The target was a response regulatory domain-containing protein from Cyanophyceae.

Target sequence: MPSQRLLCVLLIEYVDDIRAILRFSLETLSGWQVITATPDQDWLALAQQESPDVILLDDQSNSSEILAQLKADAQTHDIPALCLVARDRLTDQLQLQRDGAAVVVAKPFDPIVLVATISALVESHVQDTNS

Starting binder sequence: MSLIEELAKLPGAKALSTFLKRMAIAGFAINEETAYRKMDHLGEALGEAMADKYSPEEFEEIMKEALEDFYEFLEERRKQQ

Predicted complex (target, then binder):
Amino acid sequence: MPSQRLLCVLLIEYVDDIRAILRFSLETLSGWQVITATPDQDWLALAQQESPDVILLDDQSNSSEILAQLKADAQTHDIPALCLVARDRLTDQLQLQRDGAAVVVAKPFDPIVLVATISALVESHVQDTNS
Amino acid sequence: MSLIEELAKLPGAKALSTFLKRMAIAGFAINEETAYRKMDHLGEALGEAMADKYSPEEFEEIMKEALEDFYEFLEERRKQQ
Repeated sequence: MPSQRLLCVLLIEYVDDIRAILRFSLETLSGWQVITATPDQDWLALAQQESPDVILLDDQSNSSEILAQLKADAQTHDIPALCLVARDRLTDQLQLQRDGAAVVVAKPFDPIVLVATISALVESHVQDTNS
Repeated sequence: MSLIEELAKLPGAKALSTFLKRMAIAGFAINEETAYRKMDHLGEALGEAMADKYSPEEFEEIMKEALEDFYEFLEERRKQQ
């Protein structure tokens, strides 16, 4: 079941080169659709329009603001968010989880493990919705 | 310009090493096995600019060259820490 689903991921990343490499790496490993935005673009409108299965947020100075906006909006409130953080620190992880992140993944990360983590997160969310 | 269009303009080994460097900067954990797998993925994606342009033996040598350049990059980053 998990390996059968083609997911849509919204990737929010400010740096052009990092955004391109994250998209390419995820698409080639998973076959998923990855749509992208920068924090300066209207990513909320994109999330509303495309209804992605998950939002992937590369940790930036405004991660807490993005999470707050997603959780405040009725159309995006239920989309799980996964945050990539530069270091695995308890303080950063706890704060991002309080801000609404469903999962926090530390850098450096194994791309295969990242895909599996996203799949498990989305599957867990779908099971909750169906029950 | 897309990532594929950009890398297609680089000489073979440079395209692959640039790709690996960007993966590391993006936060990917890259060991030798992962590096070869990702270089294969990129080679196929670049098609006529890469995988279709070279024999299997030529492509393997290009990957080896790219990996050596990538390890020099990682070593340089460690020294700047």

All structures and binding outcomes here were computed, and none was measured in an experiment.

## Candidate 1

Leu3Ser/Ile25Val/Lys38Gly/Leu42Met ranked lower than its parent, the starting design. Leu3, in the binder's first helix, had covered target Ala20, Ile21 and Phe24, whereas the small, polar serine only grazed the surface. In the third helix, glycine gave up Lys38's packing against target Ser25 and its hydrogen bond to Thr28. These losses probably mattered most, since Met42 still met target Phe24 and position 25 made no lasting contact.

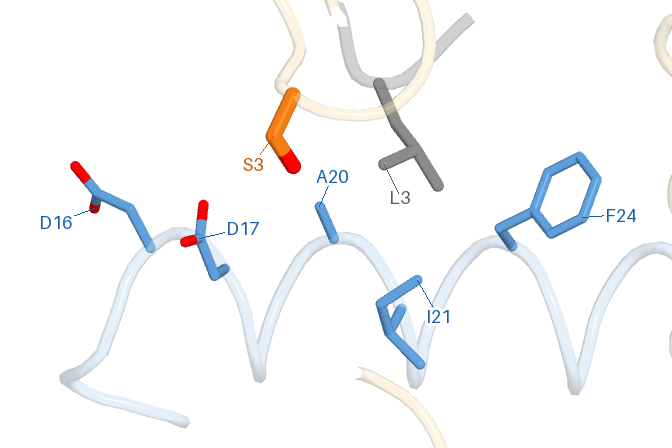
Leu3Ser near target Ala20, Ile21 and Phe24, with the old side chain gray, the new one orange and target residues blue. In every panel, a dashed line is a polar contact in that particular model; a bond that most other predictions lack is treated as absent in the text.

## Candidate 2

Leu3Tyr/Ala29Gly/Leu42His was expected to be a much weaker binder. It could not be placed reliably on the target, so any explanation is tentative. Both leucines had touched target Phe24 and became more polar aromatics, while glycine may have loosened the binder loop that hydrogen-bonded to target Phe109.

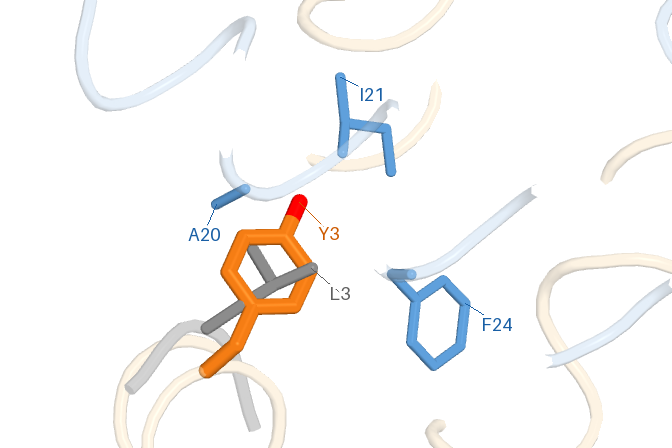
Leu3Tyr with target Ala20, Ile21 and Phe24.

## Candidate 3

Arg22Lys/Met63Lys ranked higher and became the parent. In the binder's second helix, Lys22 kept arginine's packing against target Ile21 and added a salt bridge to Asp17. That pairing may have helped, although position 63, in the fifth helix and off the interface, changed too.

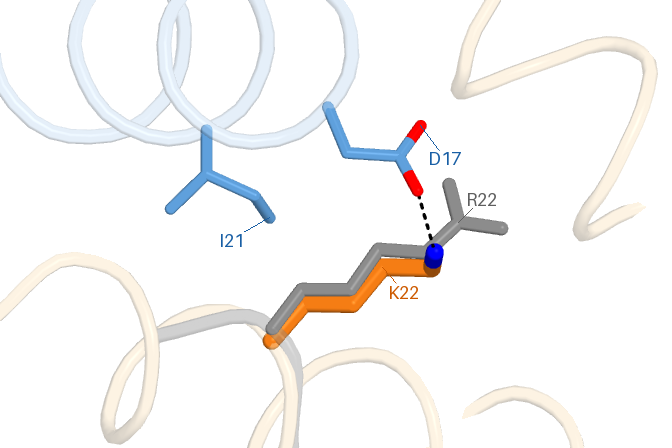
Arg22Lys with target Asp17 and Ile21.

## Candidate 4

With Lys22Leu/Lys38Tyr, the design was expected to bind more weakly. Leucine still touched target Ile21 but could not pair with Asp17. Tyr38 reached target Pro111 while giving up lysine's contacts with Ser25, Thr28 and Leu29. Each mutation thus removed a polar interaction, and either could have been responsible.

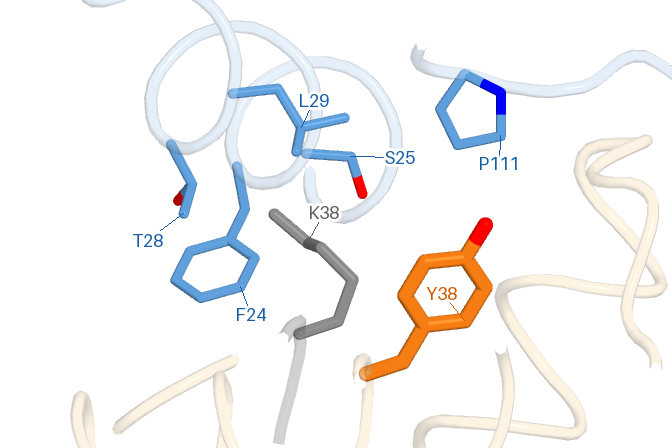
Lys38Tyr with target Ser25, Thr28, Leu29 and Pro111.

## Candidate 5

Met23Phe/Ala26Thr/Lys38Phe ranked far below the parent. Phe38 lay against target Ser25, Thr28, Leu29 and Pro111, but its ring could not replace lysine's hydrogen bond. In the second helix, Phe23 added target Pro111, while Thr26 kept Ile18 and lost Ile21. The extra aromatic contact evidently did not ensure a better fit.

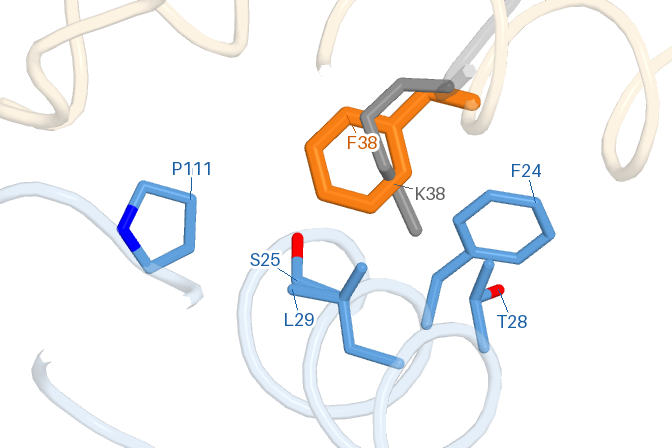
Lys38Phe with target Ser25, Thr28, Leu29 and Pro111.

## Candidate 6

Glu6Asp/Phe28Trp/Ala45Gly was expected to be a far weaker binder and yielded no dependable complex. The binder's loop residue Phe28 had nestled among target Ile21, Leu22, Ser25, Phe109 and Pro111, where tryptophan may have been too large. Glycine also removed the third-helix methyl group that touched target Phe24, and Asp6, in the first helix, retained a negative charge that had lain near target Asp17.

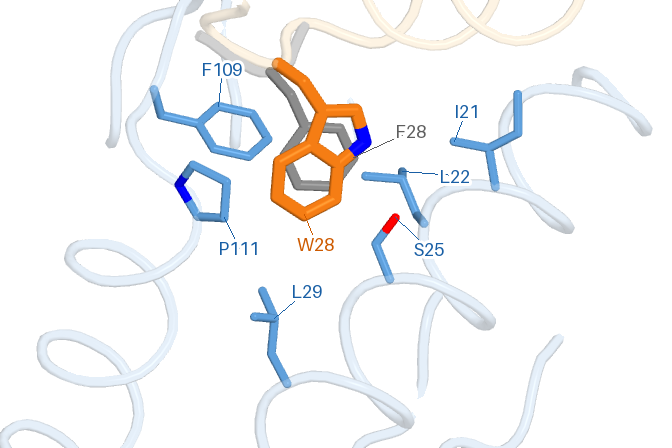
Phe28Trp with target Ile21, Leu22, Phe109 and Pro111.

## Candidate 7

The double mutation Gly27Gln/Ala29Val ranked much lower, with its position on the target uncertain. In the parent, both loop residues had formed backbone hydrogen bonds with target Phe109. Glycine permits backbone angles that other residues resist, and valine branches close to the main chain, so either replacement might have disturbed this pairing.

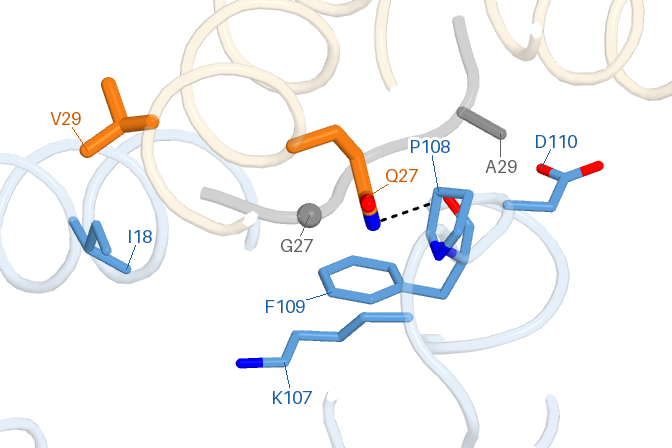
Gly27Gln/Ala29Val with target Pro108, Phe109 and Asp110.

## Candidate 8

Much weaker binding was predicted for Glu6Tyr/Gly27Phe. Again no trustworthy arrangement emerged. Removing Glu6 should have eased repulsion from target Asp17, which cast suspicion on the bulky ring at loop position 27, although the new tyrosine could also have interfered.

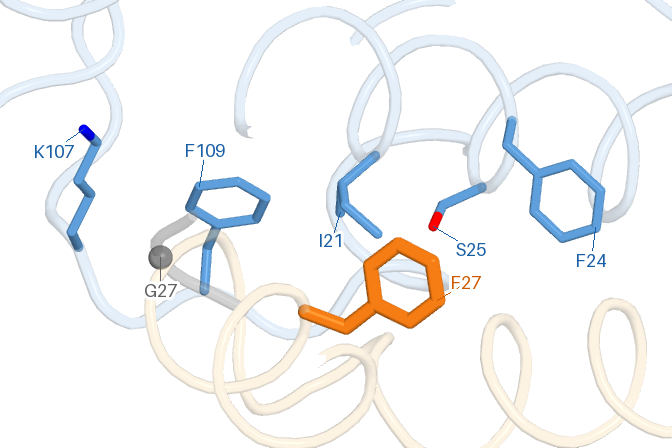
Gly27Phe laid onto the parent's pose, with target Ile21, Lys107 and Phe109.

## Candidate 9

Ile4Thr/Met23Gln/Gly27Tyr ranked far lower. Its binding mode was unresolved, as with the other replacements of Gly27, consistent with a loop that needed glycine. However, it also put polar groups where binder Ile4 had touched target Phe24 and binder Met23 had touched Ile21.

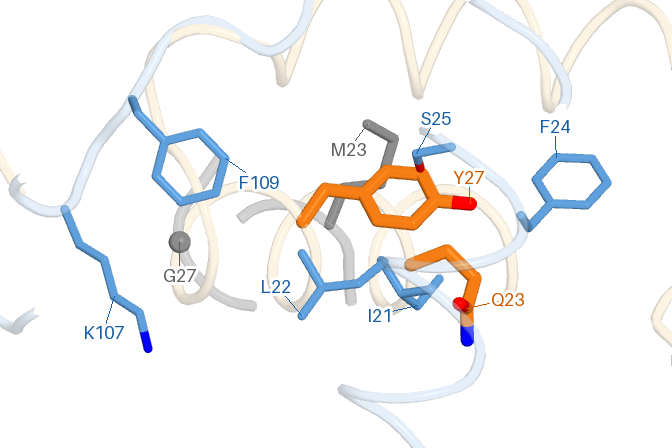
Met23Gln/Gly27Tyr laid onto the parent's pose, with target Ile21, Phe24 and Phe109.

## Candidate 10

Ala29Asp/His41Ile was expected to be a weaker binder than the parent. Asp29 preserved the loop's backbone bond to target Phe109 but no longer packed against that residue. In the third helix, Ile41 added target Phe24 to histidine's contact with Thr28, while neighboring Lys38 lost target Ser25. The lost packing may have outweighed the gain.

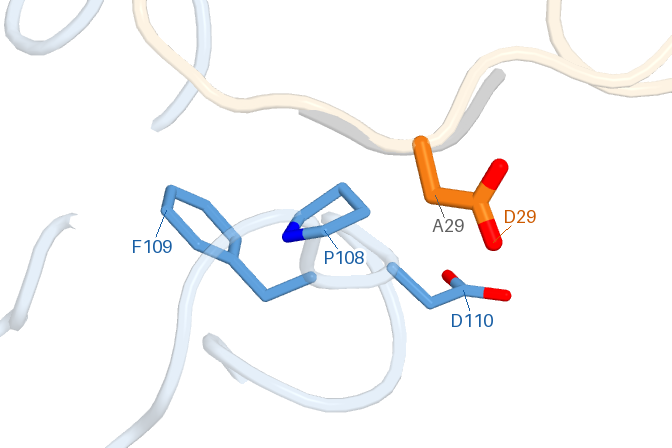
Ala29Asp with target Pro108, Phe109 and Asp110.

## Candidate 11

Phe19Leu/Lys22Glu/Ala29Arg/Lys38Tyr ranked higher, and all four mutations were carried forward. Tyr38 now spread across target Phe24, Ser25, Thr28, Leu29 and Pro111 and hydrogen-bonded to Ser25. In the second helix, the smaller Leu19 kept target Phe24 but lost Ile21, and binder Met23 gained Phe24 and Ser25.

This repacking plausibly outweighed two unfavorable charge pairings, binder Glu22 near target Asp17 and binder Arg29 near target Arg87. Tyrosine had sat differently in candidate 4, suggesting that its value depended on its neighbors.

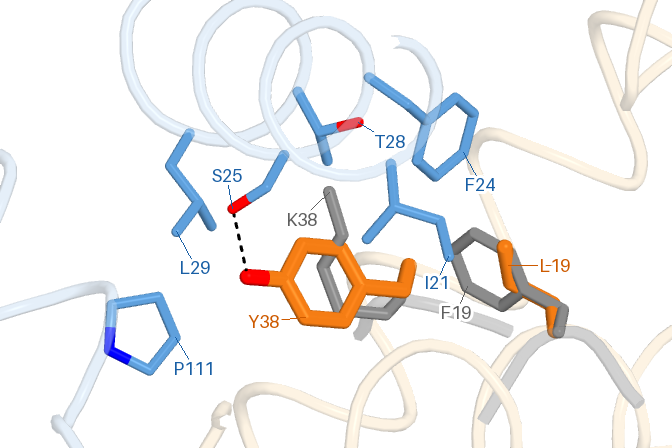
Lys38Tyr/Phe19Leu with target Phe24, Ser25, Thr28 and Leu29.

## Candidate 12

Leu19Met/Arg37Ser/Tyr38Val/His41Ile was expected to bind far more weakly than the new parent. Three third-helix positions lost their reach. Val38 made no sustained contact, Ser37 gave up target Leu29, and Ile41 touched Thr28 without histidine's hydrogen bond or its contacts with Phe24 and Glu27. Met19 regained target Ile21, apparently too little to compensate.

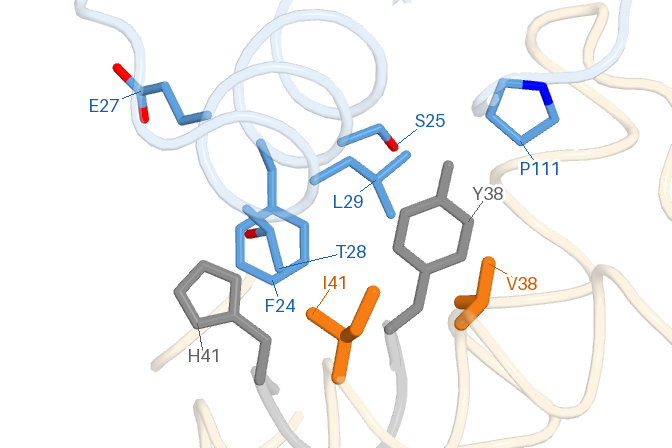
Tyr38Val/His41Ile with target Phe24, Ser25, Glu27 and Thr28.

## Candidate 13

The ranking fell sharply with Arg29Leu/Leu42Val, a result the contacts did not readily explain. The binder's new leucine removed the repulsion from target Arg87 and packed against Phe109, while Val42 still touched Phe24. Among the few losses were binder Met23's contacts with target Phe24 and Ser25.

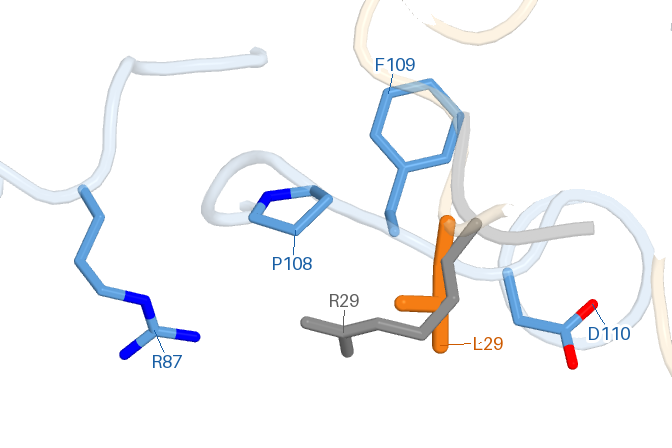
Arg29Leu with target Arg87, Pro108 and Phe109.

## Candidate 14

Thr34Ile/Tyr38Ile ranked well below the parent, a large drop. In the third helix, Ile34 exchanged target Leu29 for Pro111, and Ile38 lost all of tyrosine's contacts. Like valine, a short, branched side chain seemed unable to span the gap, however hydrophobic it was.

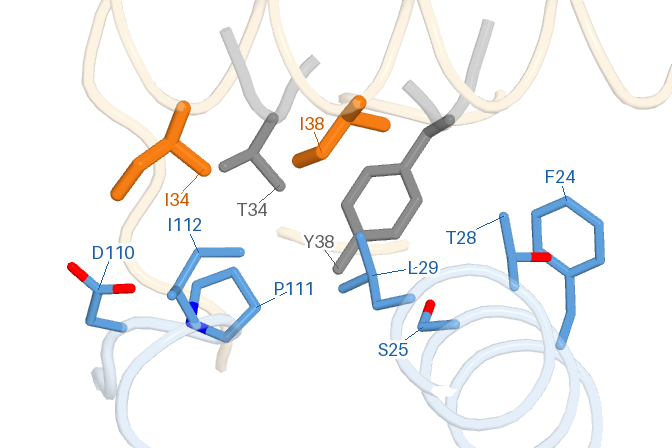
Tyr38Ile/Thr34Ile with target Ser25, Thr28, Leu29 and Pro111.

## Candidate 15

Gly12Ile/Glu22Arg/Phe28Met was expected to be a stronger binder and replaced the parent. Arg22 removed the repulsion from target Asp17, though it formed no salt bridge. The flexible Met28 touched the same target residues as phenylalanine. Binder Leu19 gained target Ile21 and binder Arg37 bonded to the backbone of target Leu29, while Tyr38 lost Phe24 and Pro111.

Ile12 stayed off the interface but may have stabilized the second helix, which glycine tends to weaken. The three contributions could not be separated.

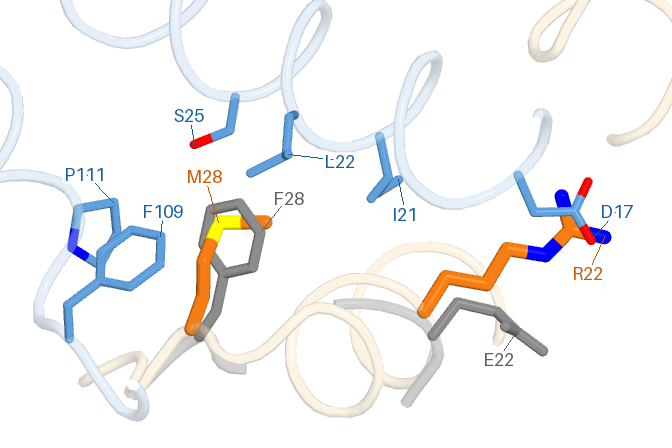
Phe28Met/Glu22Arg with target Asp17, Ile21, Phe109 and Pro111.

## Candidate 16

Leu19Phe/Tyr38Ser ranked far lower. Phe19 met target Ile21 and Phe24 just as leucine had, but Ser38 only brushed target Leu29, and binder Met23 lost Phe24 and Ser25. Serine retained a hydroxyl group yet no longer bonded to target Ser25, probably because it lacked the ring that had carried tyrosine's hydroxyl so far.

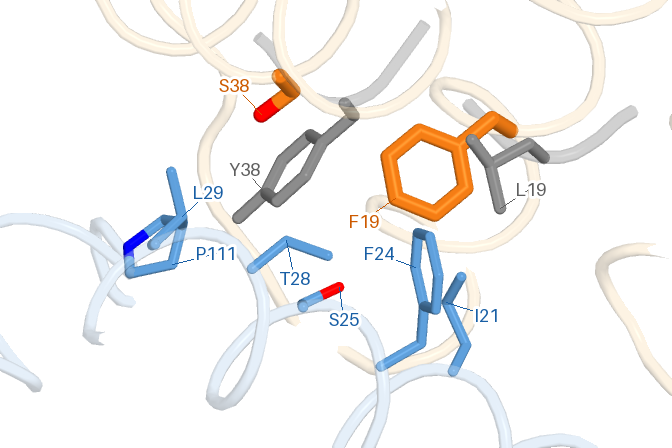
Tyr38Ser/Leu19Phe with target Ile21, Phe24, Ser25 and Leu29.

## Candidate 17

Arg22Lys/Arg29Glu ranked about level with the parent, which was retained. Lys22 restored the salt bridge to target Asp17. Glu29 lost arginine's hydrogen bond to the backbone of target Pro108 but kept its packing there and the main-chain bond to Phe109. The effects may have cancelled, or both may have been small.

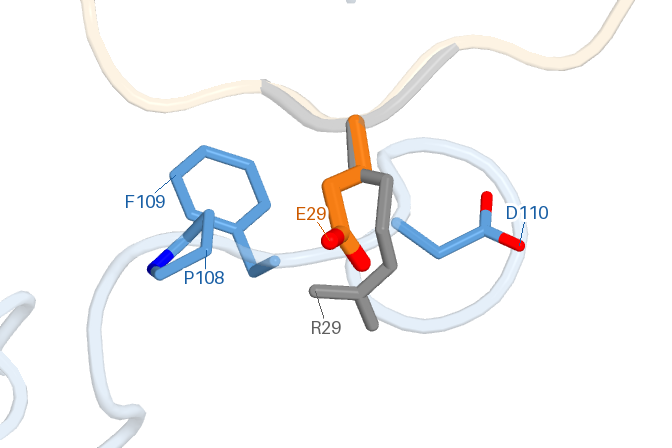
Arg29Glu with target Pro108, Phe109 and Asp110.

## What the predictions favored

Candidate 15 was the best design. It carried Gly12Ile/Phe19Leu/Phe28Met/Ala29Arg/Lys38Tyr/Met63Lys, had a confidently modelled interface and was expected to be a much stronger binder than the starting design.

Final binder sequence: MSLIEELAKLPIAKALSTLLKRMAIAGMRINEETAYRYMDHLGEALGEAMADKYSPEEFEEIKKEALEDFYEFLEERRKQQ

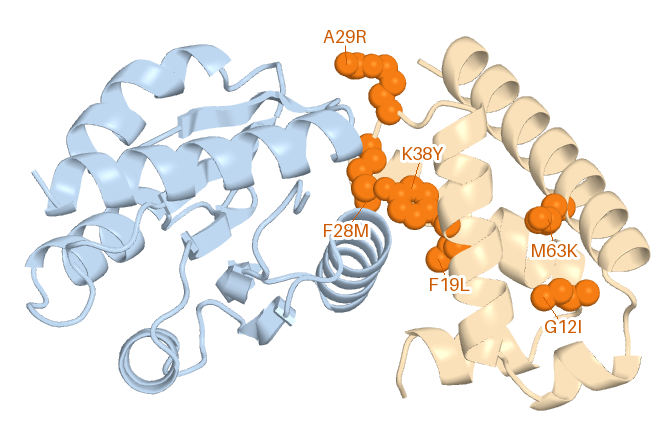
The whole final complex, with the target pale blue, the binder pale orange and side chains that differ from the start as orange spheres.

The predictions favored nonpolar cover for target Ile21 and Phe24, supplied by binder Leu3, Ile4, Leu19 and Met23. In the loop, they favored Gly27, methionine or phenylalanine at 28, and backbone pairing with target Phe109. Position 29 accepted alanine or long residues of either charge, and position 22 did well with lysine or arginine near target Asp17, although a salt bridge was not essential.

Along target Ser25, Thr28 and Leu29, the preferred side chains combined reach with hydrogen bonding, as binder Arg37, Tyr38 and His41 did. Designs ranked lower when they had short side chains at 38, any tested replacement of Gly27, tryptophan at 28, or polar residues in place of Leu3. Because every candidate combined mutations, each of these preferences remained an inference.